# An antibody Fv against a MoaD-like protein

The surface this antibody covered on the MoaD-like protein of *Thermacetogenium phaeum* ran from a polar loop, along an exposed strand, to a helix bearing both acidic and basic side chains. All structures and outcomes here were computed predictions, and binding was never measured.

Target: MITVELYSSLRYLVSNDDGLVTVAANRPLTVRELLEKIGLNHGEVDLVICEGRSLLPDDPLEPGCRVALYPIFGGG

Starting Fv: VH: EVQLVESGGGLVQPGGSLRLSCAASGFTISDYEMHWVRQAPGKGLEWVAYINTYDGSTYYADSVKGRFTISADTSKNTAYLQMNSLRAEDTAVYYCARGNYVGGNIVTVERGFPYWGQGTLVTVSS VL: DIQMTQSPSSLSASVGDRVTITCRASQSVGYLLAWYQQKPGKAPKLLIYSGDNLQSGVPSRFSGSRSGTDFTLTISSLQPEDFATYYCQQDRSFPYTFGQGTKVEIK

Here is the predicted structure of the unmutated complex.
Amino acid sequence: MITVELYSSLRYLVSNDDGLVTVAANRPLTVRELLEKIGLNHGEVDLVICEGRSLLPDDPLEPGCRVALYPIFGGG
Amino acid sequence: EVQLVESGGGLVQPGGSLRLSCAASGFTISDYEMHWVRQAPGKGLEWVAYINTYDGSTYYADSVKGRFTISADTSKNTAYLQMNSLRAEDTAVYYCARGNYVGGNIVTVERGFPYWGQGTLVTVSS
Amino acid sequence: DIQMTQSPSSLSASVGDRVTITCRASQSVGYLLAWYQQKPGKAPKLLIYSGDNLQSGVPSRFSGSRSGTDFTLTISSLQPEDFATYYCQQDRSFPYTFGQGTKVEIK
């Protein structure tokens, strides 16, 4: 299981107030795969944080990790 | 033990109405998305309708929109499909199916329909 | 609407064979595709959800995979109880849609 924290506008994916989602993972997932399993794509997500580290789309996710997702805010 | 039991199917003339019931046990229906799926004799599966009783959302296949209404009665732990203006092409076995969990502080995304009823046959024939 | 195209429509295979069934989505569904098994007179049974997640209680000889919009169900060693019709279903966007089915028969 991977726990996902949805921030800001990404909370639209769920009806609960906490913006928390669990994703079943029977194999190692990349960030990209995780997003596609919850109905997002990388065009909707700017920052992916796990244990204080930002992750790239093809980075692996550890089983049982907690991942924070932040939406695209636009260019600088 | 999770169970879904459909009832209310039968023979009806074109233009008639039927109400199907899906009695749930082993879980609280308001915690889950619920679906109706039908299968015409000898044919494939067709998704028909969806309800999320937590936020009140409903969706319908175009083939039934305006004629069918999905609802739920949480006090009876039962979902319903009201079918009006029935046509011969509505002849099918109708299944209810349990979708994703929506009732808690954490939503589990485990798509697909892991639980189905046994189905109830609706025959629309003059 | 997202159309799901299964191939083949039917196949014959022997016990022990490796069987593959494919399903193509008409547009991206991410990983949001499920596979079902249905035997005559019975409700469908969920085998695979979210593209490649094995449902609890399903034998490990079943697996799912994805390449873009193409999804594959694999039965690594066909057993006598695997005679059935198999359906894919996208659950990314309403209306949810099923493939037309693939009937697996014993040779």

Numbering is sequential along each chain. Binder residues carry HC for heavy chain or LC for light chain; unprefixed residues are the target's.

At the start, CDR-H3 paired with the strand through backbone hydrogen bonds to L20 and T22. The light chain covered the helix, with salt bridges from LC R66 to E36 and from LC D52 to K37 and nearby R27. Each round was built on, and compared with, the best design so far: the working design.

## CDR-L1 and the helix

Round 1 changed LC G to L at position 30, and the variant was predicted to bind better. Glycine had only grazed E36, whereas leucine rested against E36, G39 and L40. Covering the end of the helix apparently outweighed losses elsewhere, including LC Y31's hydrogen bonds to E33 and E36. Leucine entered the working design.

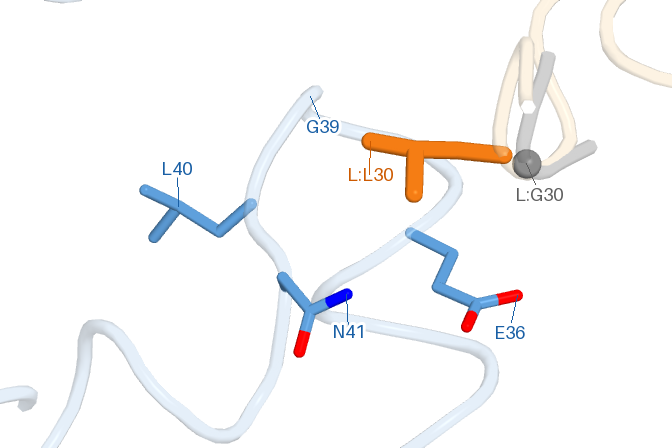
LC G to L at position 30, with the old residue gray, the new one orange and target E36, G39, L40 and N41 blue. These views use one predicted model apiece and draw its polar contacts as dashes; a bond that most other predictions lack is treated as absent in the text.

Round 2 changed LC L to I at position 30, giving a far poorer predicted binder. No reliable pose emerged, so the new contacts were unknown. Isoleucine branches closer to the backbone than leucine and may have fitted this spot badly.

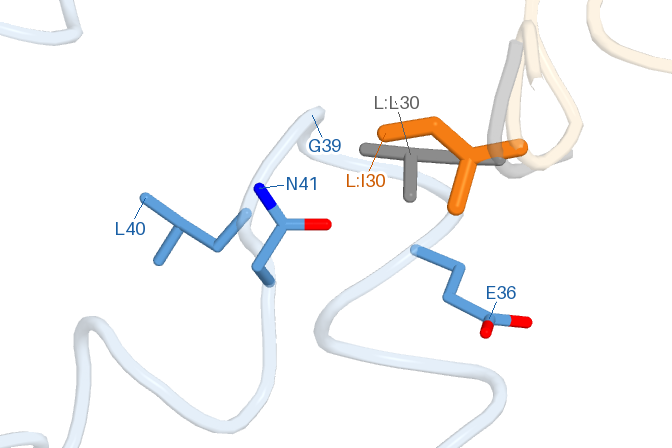
LC L to I at position 30, beside E36, G39, L40 and N41.

In round 3, LC Y to H at position 31 made the modelled interaction much weaker. Tyrosine had lain across E33, E36 and K37, and the variant could not be placed with confidence. Perhaps the smaller, more polar ring covered the carbon stems of those side chains poorly.

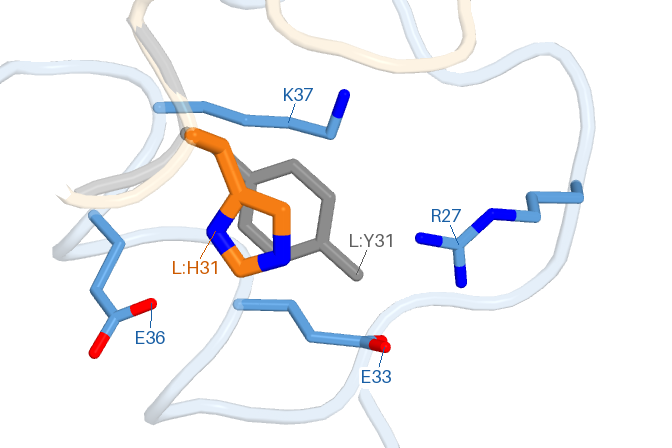
LC Y to H at position 31, laid onto the earlier pose, with R27, E33, E36 and K37.

Round 4, LC L to M at position 30, was about level by the score. Methionine kept leucine's contacts and reached N41, while one hydrogen bond was traded for another elsewhere. The site seemed to accept hydrophobic side chains without a branch next to the backbone. Leucine stayed.

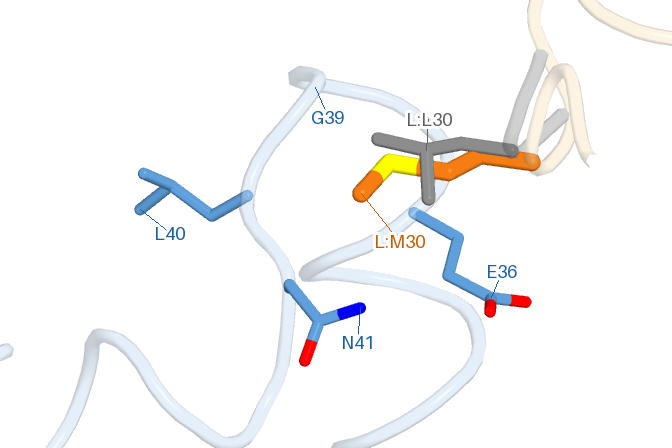
LC L to M at position 30, beside E36, G39, L40 and N41.

## The loops flanking the strand

Round 5 changed HC N to R at position 105, and predicted binding hardly moved. Arginine still lay against D18 and formed a salt bridge with it, but the backbone hydrogen bond to N16 disappeared. The effects may have cancelled, and the change was dropped.

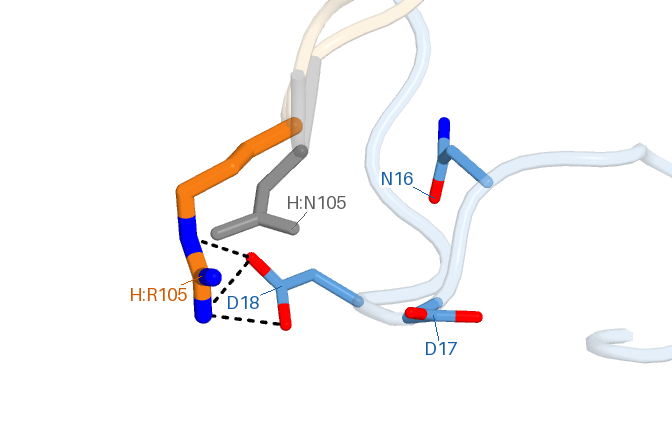
HC N to R at position 105, near N16, D17 and D18.

With LC N to D at position 53 in round 6, the modelled interaction got stronger. A hydrogen bond to K37 became a salt bridge, and aspartate also touched and hydrogen-bonded to N26. Elsewhere, HC N52 gained a hydrogen bond to S15. Extra negative charge plausibly suited this basic patch, and aspartate was carried forward.

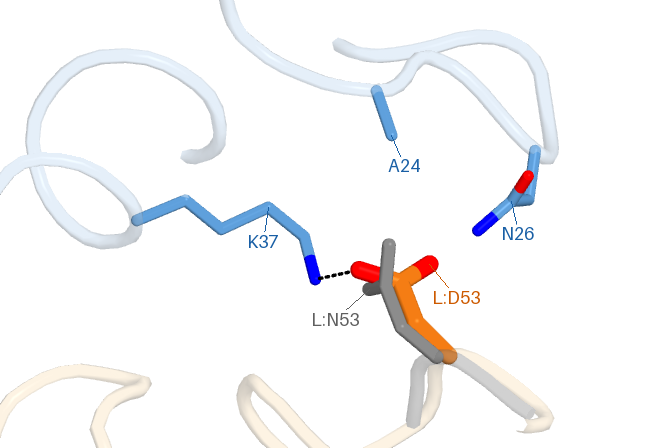
LC N to D at position 53, with A24, N26 and K37.

Round 7 tried HC N to S at position 105, an essentially equal predicted binder. Serine kept the contact with D18 and added hydrogen bonds to D18 and N16. Such bonds compete with water, which might explain why they added little. Asparagine remained in the working design.

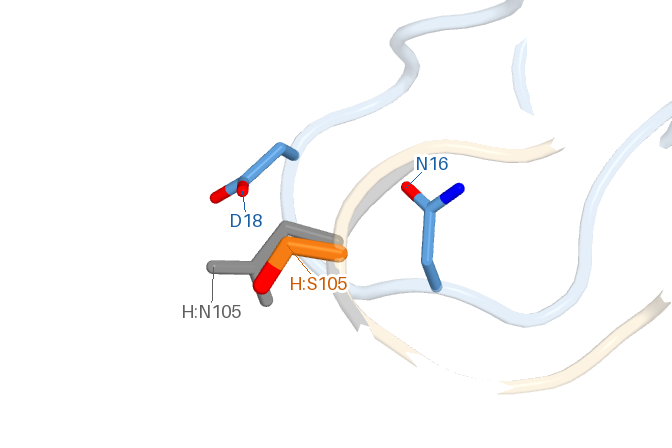
HC N to S at position 105, near N16 and D18.

## Across the helix and strand

In round 8, LC Y to L at position 31 left the modelled interaction about the same. Leucine covered E33, E36 and K37 as tyrosine had. Set beside histidine, this suggested that nonpolar surface mattered more than a ring. Tyrosine was retained.

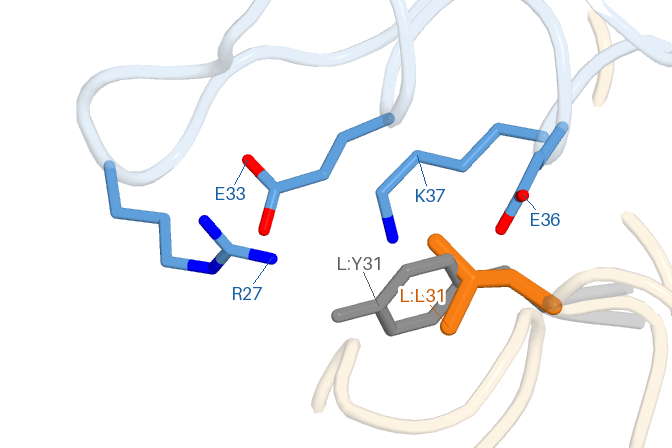
LC Y to L at position 31, with R27, E33, E36 and K37.

Round 9 combined HC I to T at position 106 with LC D to V at position 53, and was inferior by the score. Threonine held on to L20 but lost V21. Valine gave up the K37 salt bridge and the N26 contacts, merely brushing A24 and K37. Either change could have been responsible, and neither was kept.

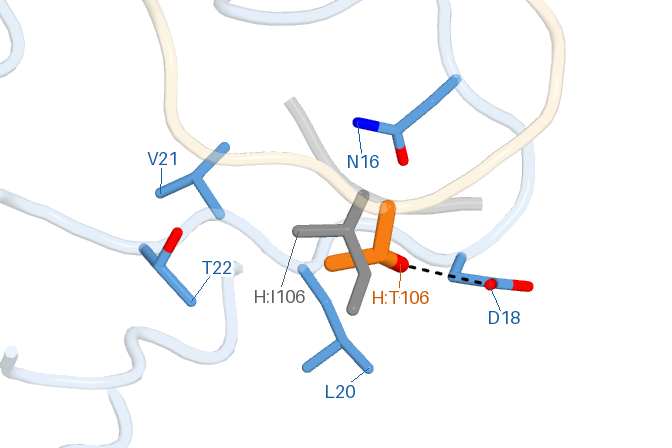
HC I to T at position 106, beside L20, V21 and T22.

Round 10 changed LC V to I at position 29, with no appreciable predicted effect. Neither residue made lasting contact with the target, so the extra carbon probably had nothing to offer the interface. Valine stayed.

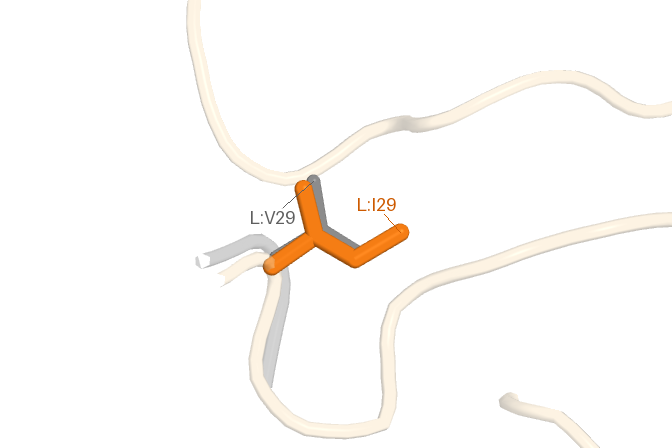
LC V to I at position 29, with no target residue close enough to draw.

HC T to D at position 108, in round 11, was predicted to bind about as well as the working design. The hydrogen bond to T22 faded to a glancing contact, while HC V107 picked up V14. That bond appeared dispensable, although threonine was retained.

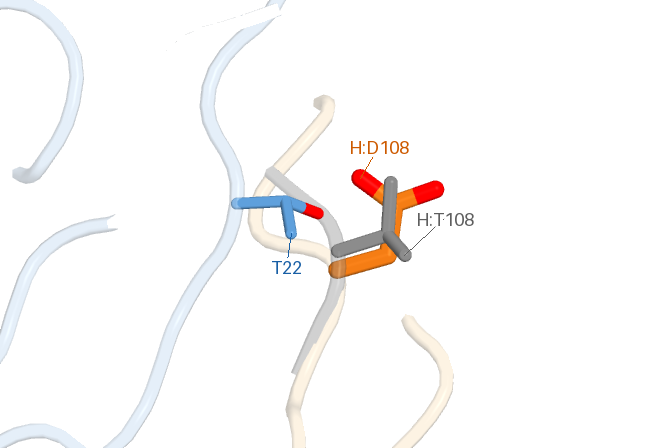
HC T to D at position 108, beside T22.

Round 12 paired HC V to K at position 109 with LC Y to K at position 31, and was predicted to destabilize the complex severely. No trustworthy pose remained. Valine had nestled against V21 and I38, and tyrosine against the helix. Burying a charge, or bringing one near K37, could have been costly, but the two changes were not tested apart.

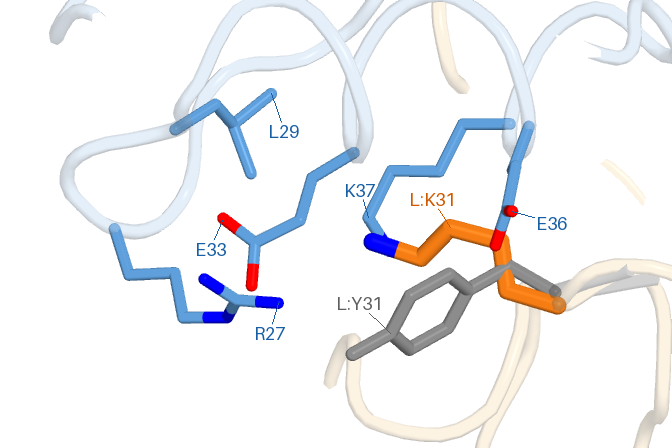
LC Y to K at position 31, laid onto the earlier pose, with R27, E33, E36 and K37.

Round 13 paired HC N to S at position 105 with HC V to A at position 109, and was superior by the score. Serine exchanged contact with D18 for a backbone hydrogen bond to N16. Alanine preserved the backbone pairing with T22 but touched V23 instead of V21 and I38, and HC T108 lost its hydrogen bond. Since serine alone had been neutral in round 7, the gain probably involved alanine, by itself or together with serine. Both joined the working design.

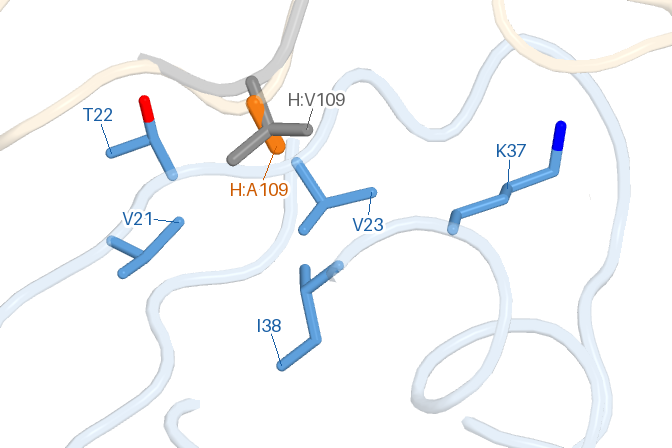
HC V to A at position 109, with V21, T22, V23 and I38.

After LC D to Y at position 52 in round 14, the Fv was predicted to bind far worse. Aspartate had bridged R27 and K37, and the variant had no dependable placement. A bulky neutral ring could not supply those salt bridges and may also have crowded the site.

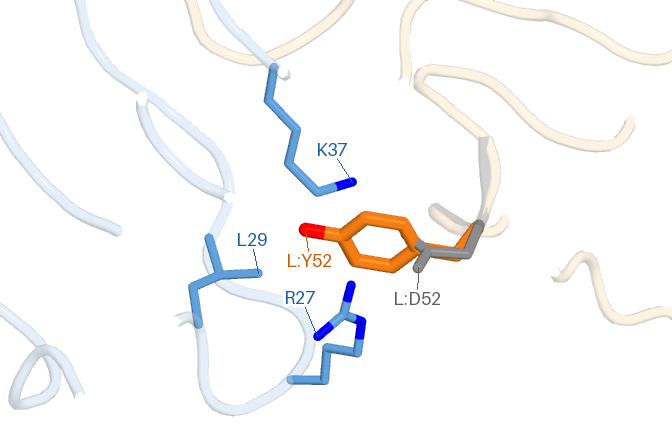
LC D to Y at position 52, laid onto the earlier pose, with R27, L29 and K37.

Round 15 brought HC I to L at position 106 together with LC S to D at position 50, yielding a poorer predicted binder. Leucine kept L20 and T22 but lost V21, and HC A109 slipped off V23. Aspartate made the same backbone hydrogen bond to K37 as serine, without a new salt bridge. Looser strand packing or repulsion among the CDR-L2 acids might have been the cause; both changes were discarded.

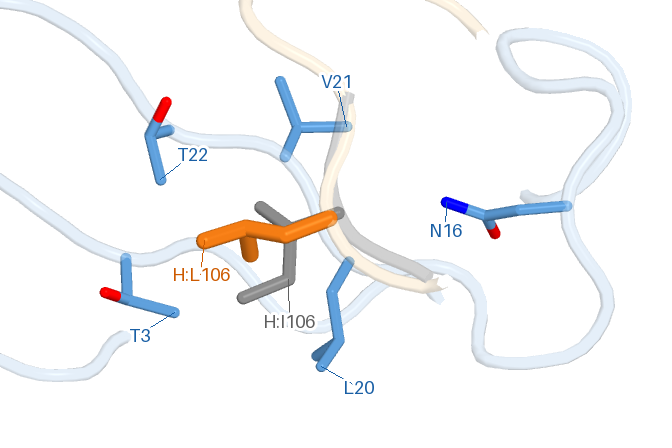
HC I to L at position 106, beside L20, V21 and T22.

## The heavy chain around the S15 loop

Round 16, HC Y to E at position 101, was predicted to stabilize the complex. Neither side chain steadily touched the target, so direct contacts did not explain it. HC Y54 gained hydrogen bonds to N16 and D17, while HC D55 loosened from S15 and HC A109 from V23, suggesting an indirect shift of the loops. Glutamate was carried forward.

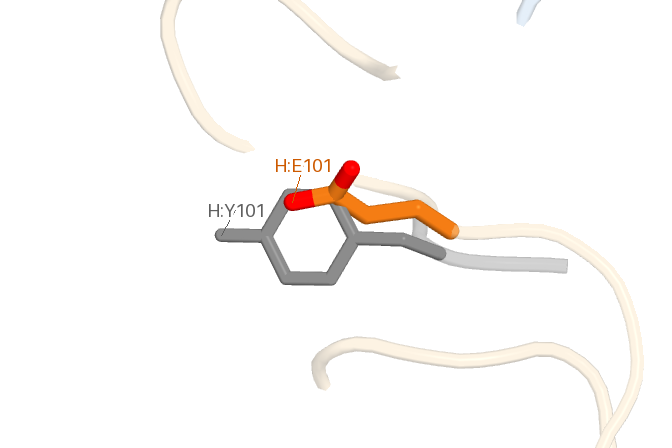
HC Y to E at position 101, with no target residue close enough to draw.

Round 17 changed HC D to R at position 55, and the modelled interaction held roughly steady. Aspartate had scarcely reached S15; arginine lay against Y12 and S15 and hydrogen-bonded to S15 and the backbones of Y12 and V14. The cost of ordering a long side chain may have offset these contacts. Aspartate stayed.

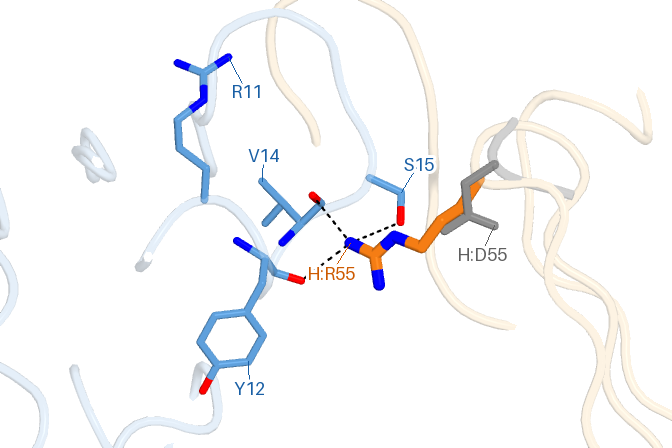
HC D to R at position 55, near R11, Y12, V14 and S15.

## The whole interface

The best design came from round 16 and was a far better predicted binder than the start. It carried LC L30, LC D53, HC E101, HC S105 and HC A109.

Final Fv: VH: EVQLVESGGGLVQPGGSLRLSCAASGFTISDYEMHWVRQAPGKGLEWVAYINTYDGSTYYADSVKGRFTISADTSKNTAYLQMNSLRAEDTAVYYCARGNEVGGSIVTAERGFPYWGQGTLVTVSS VL: DIQMTQSPSSLSASVGDRVTITCRASQSVLYLLAWYQQKPGKAPKLLIYSGDDLQSGVPSRFSGSRSGTDFTLTISSLQPEDFATYYCQQDRSFPYTFGQGTKVEIK

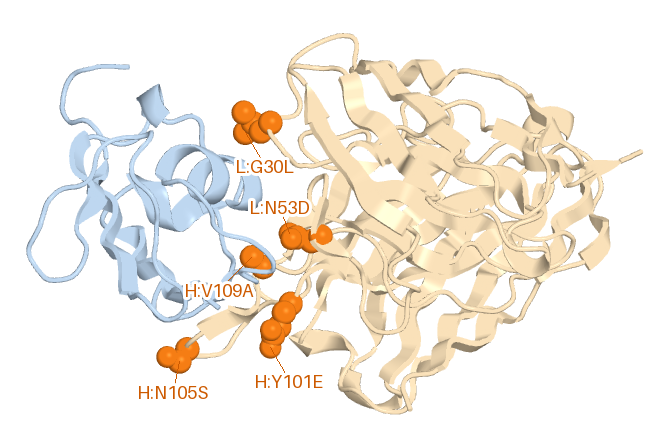
The final complex, with the target pale blue, the binder pale orange and side chains differing from the start as orange spheres.

So what did this target want? At the helix, the predictions favored nonpolar cover: leucine or methionine at LC 30, and tyrosine or leucine at LC 31. Around K37 they favored aspartates at LC 52 and LC 53. Along the strand, they favored backbone pairing through HC 107 and HC 109, with isoleucine at HC 106 and a small alanine at HC 109 alongside HC S105. Glutamate was preferred over tyrosine at HC 101, apparently for indirect reasons.

The predictions argued against isoleucine at LC 30, histidine at LC 31, tyrosine at LC 52, and lysines placed together at HC 109 and LC 31. Extra polar contacts from HC 55 or HC 105 alone brought no clear predicted gain.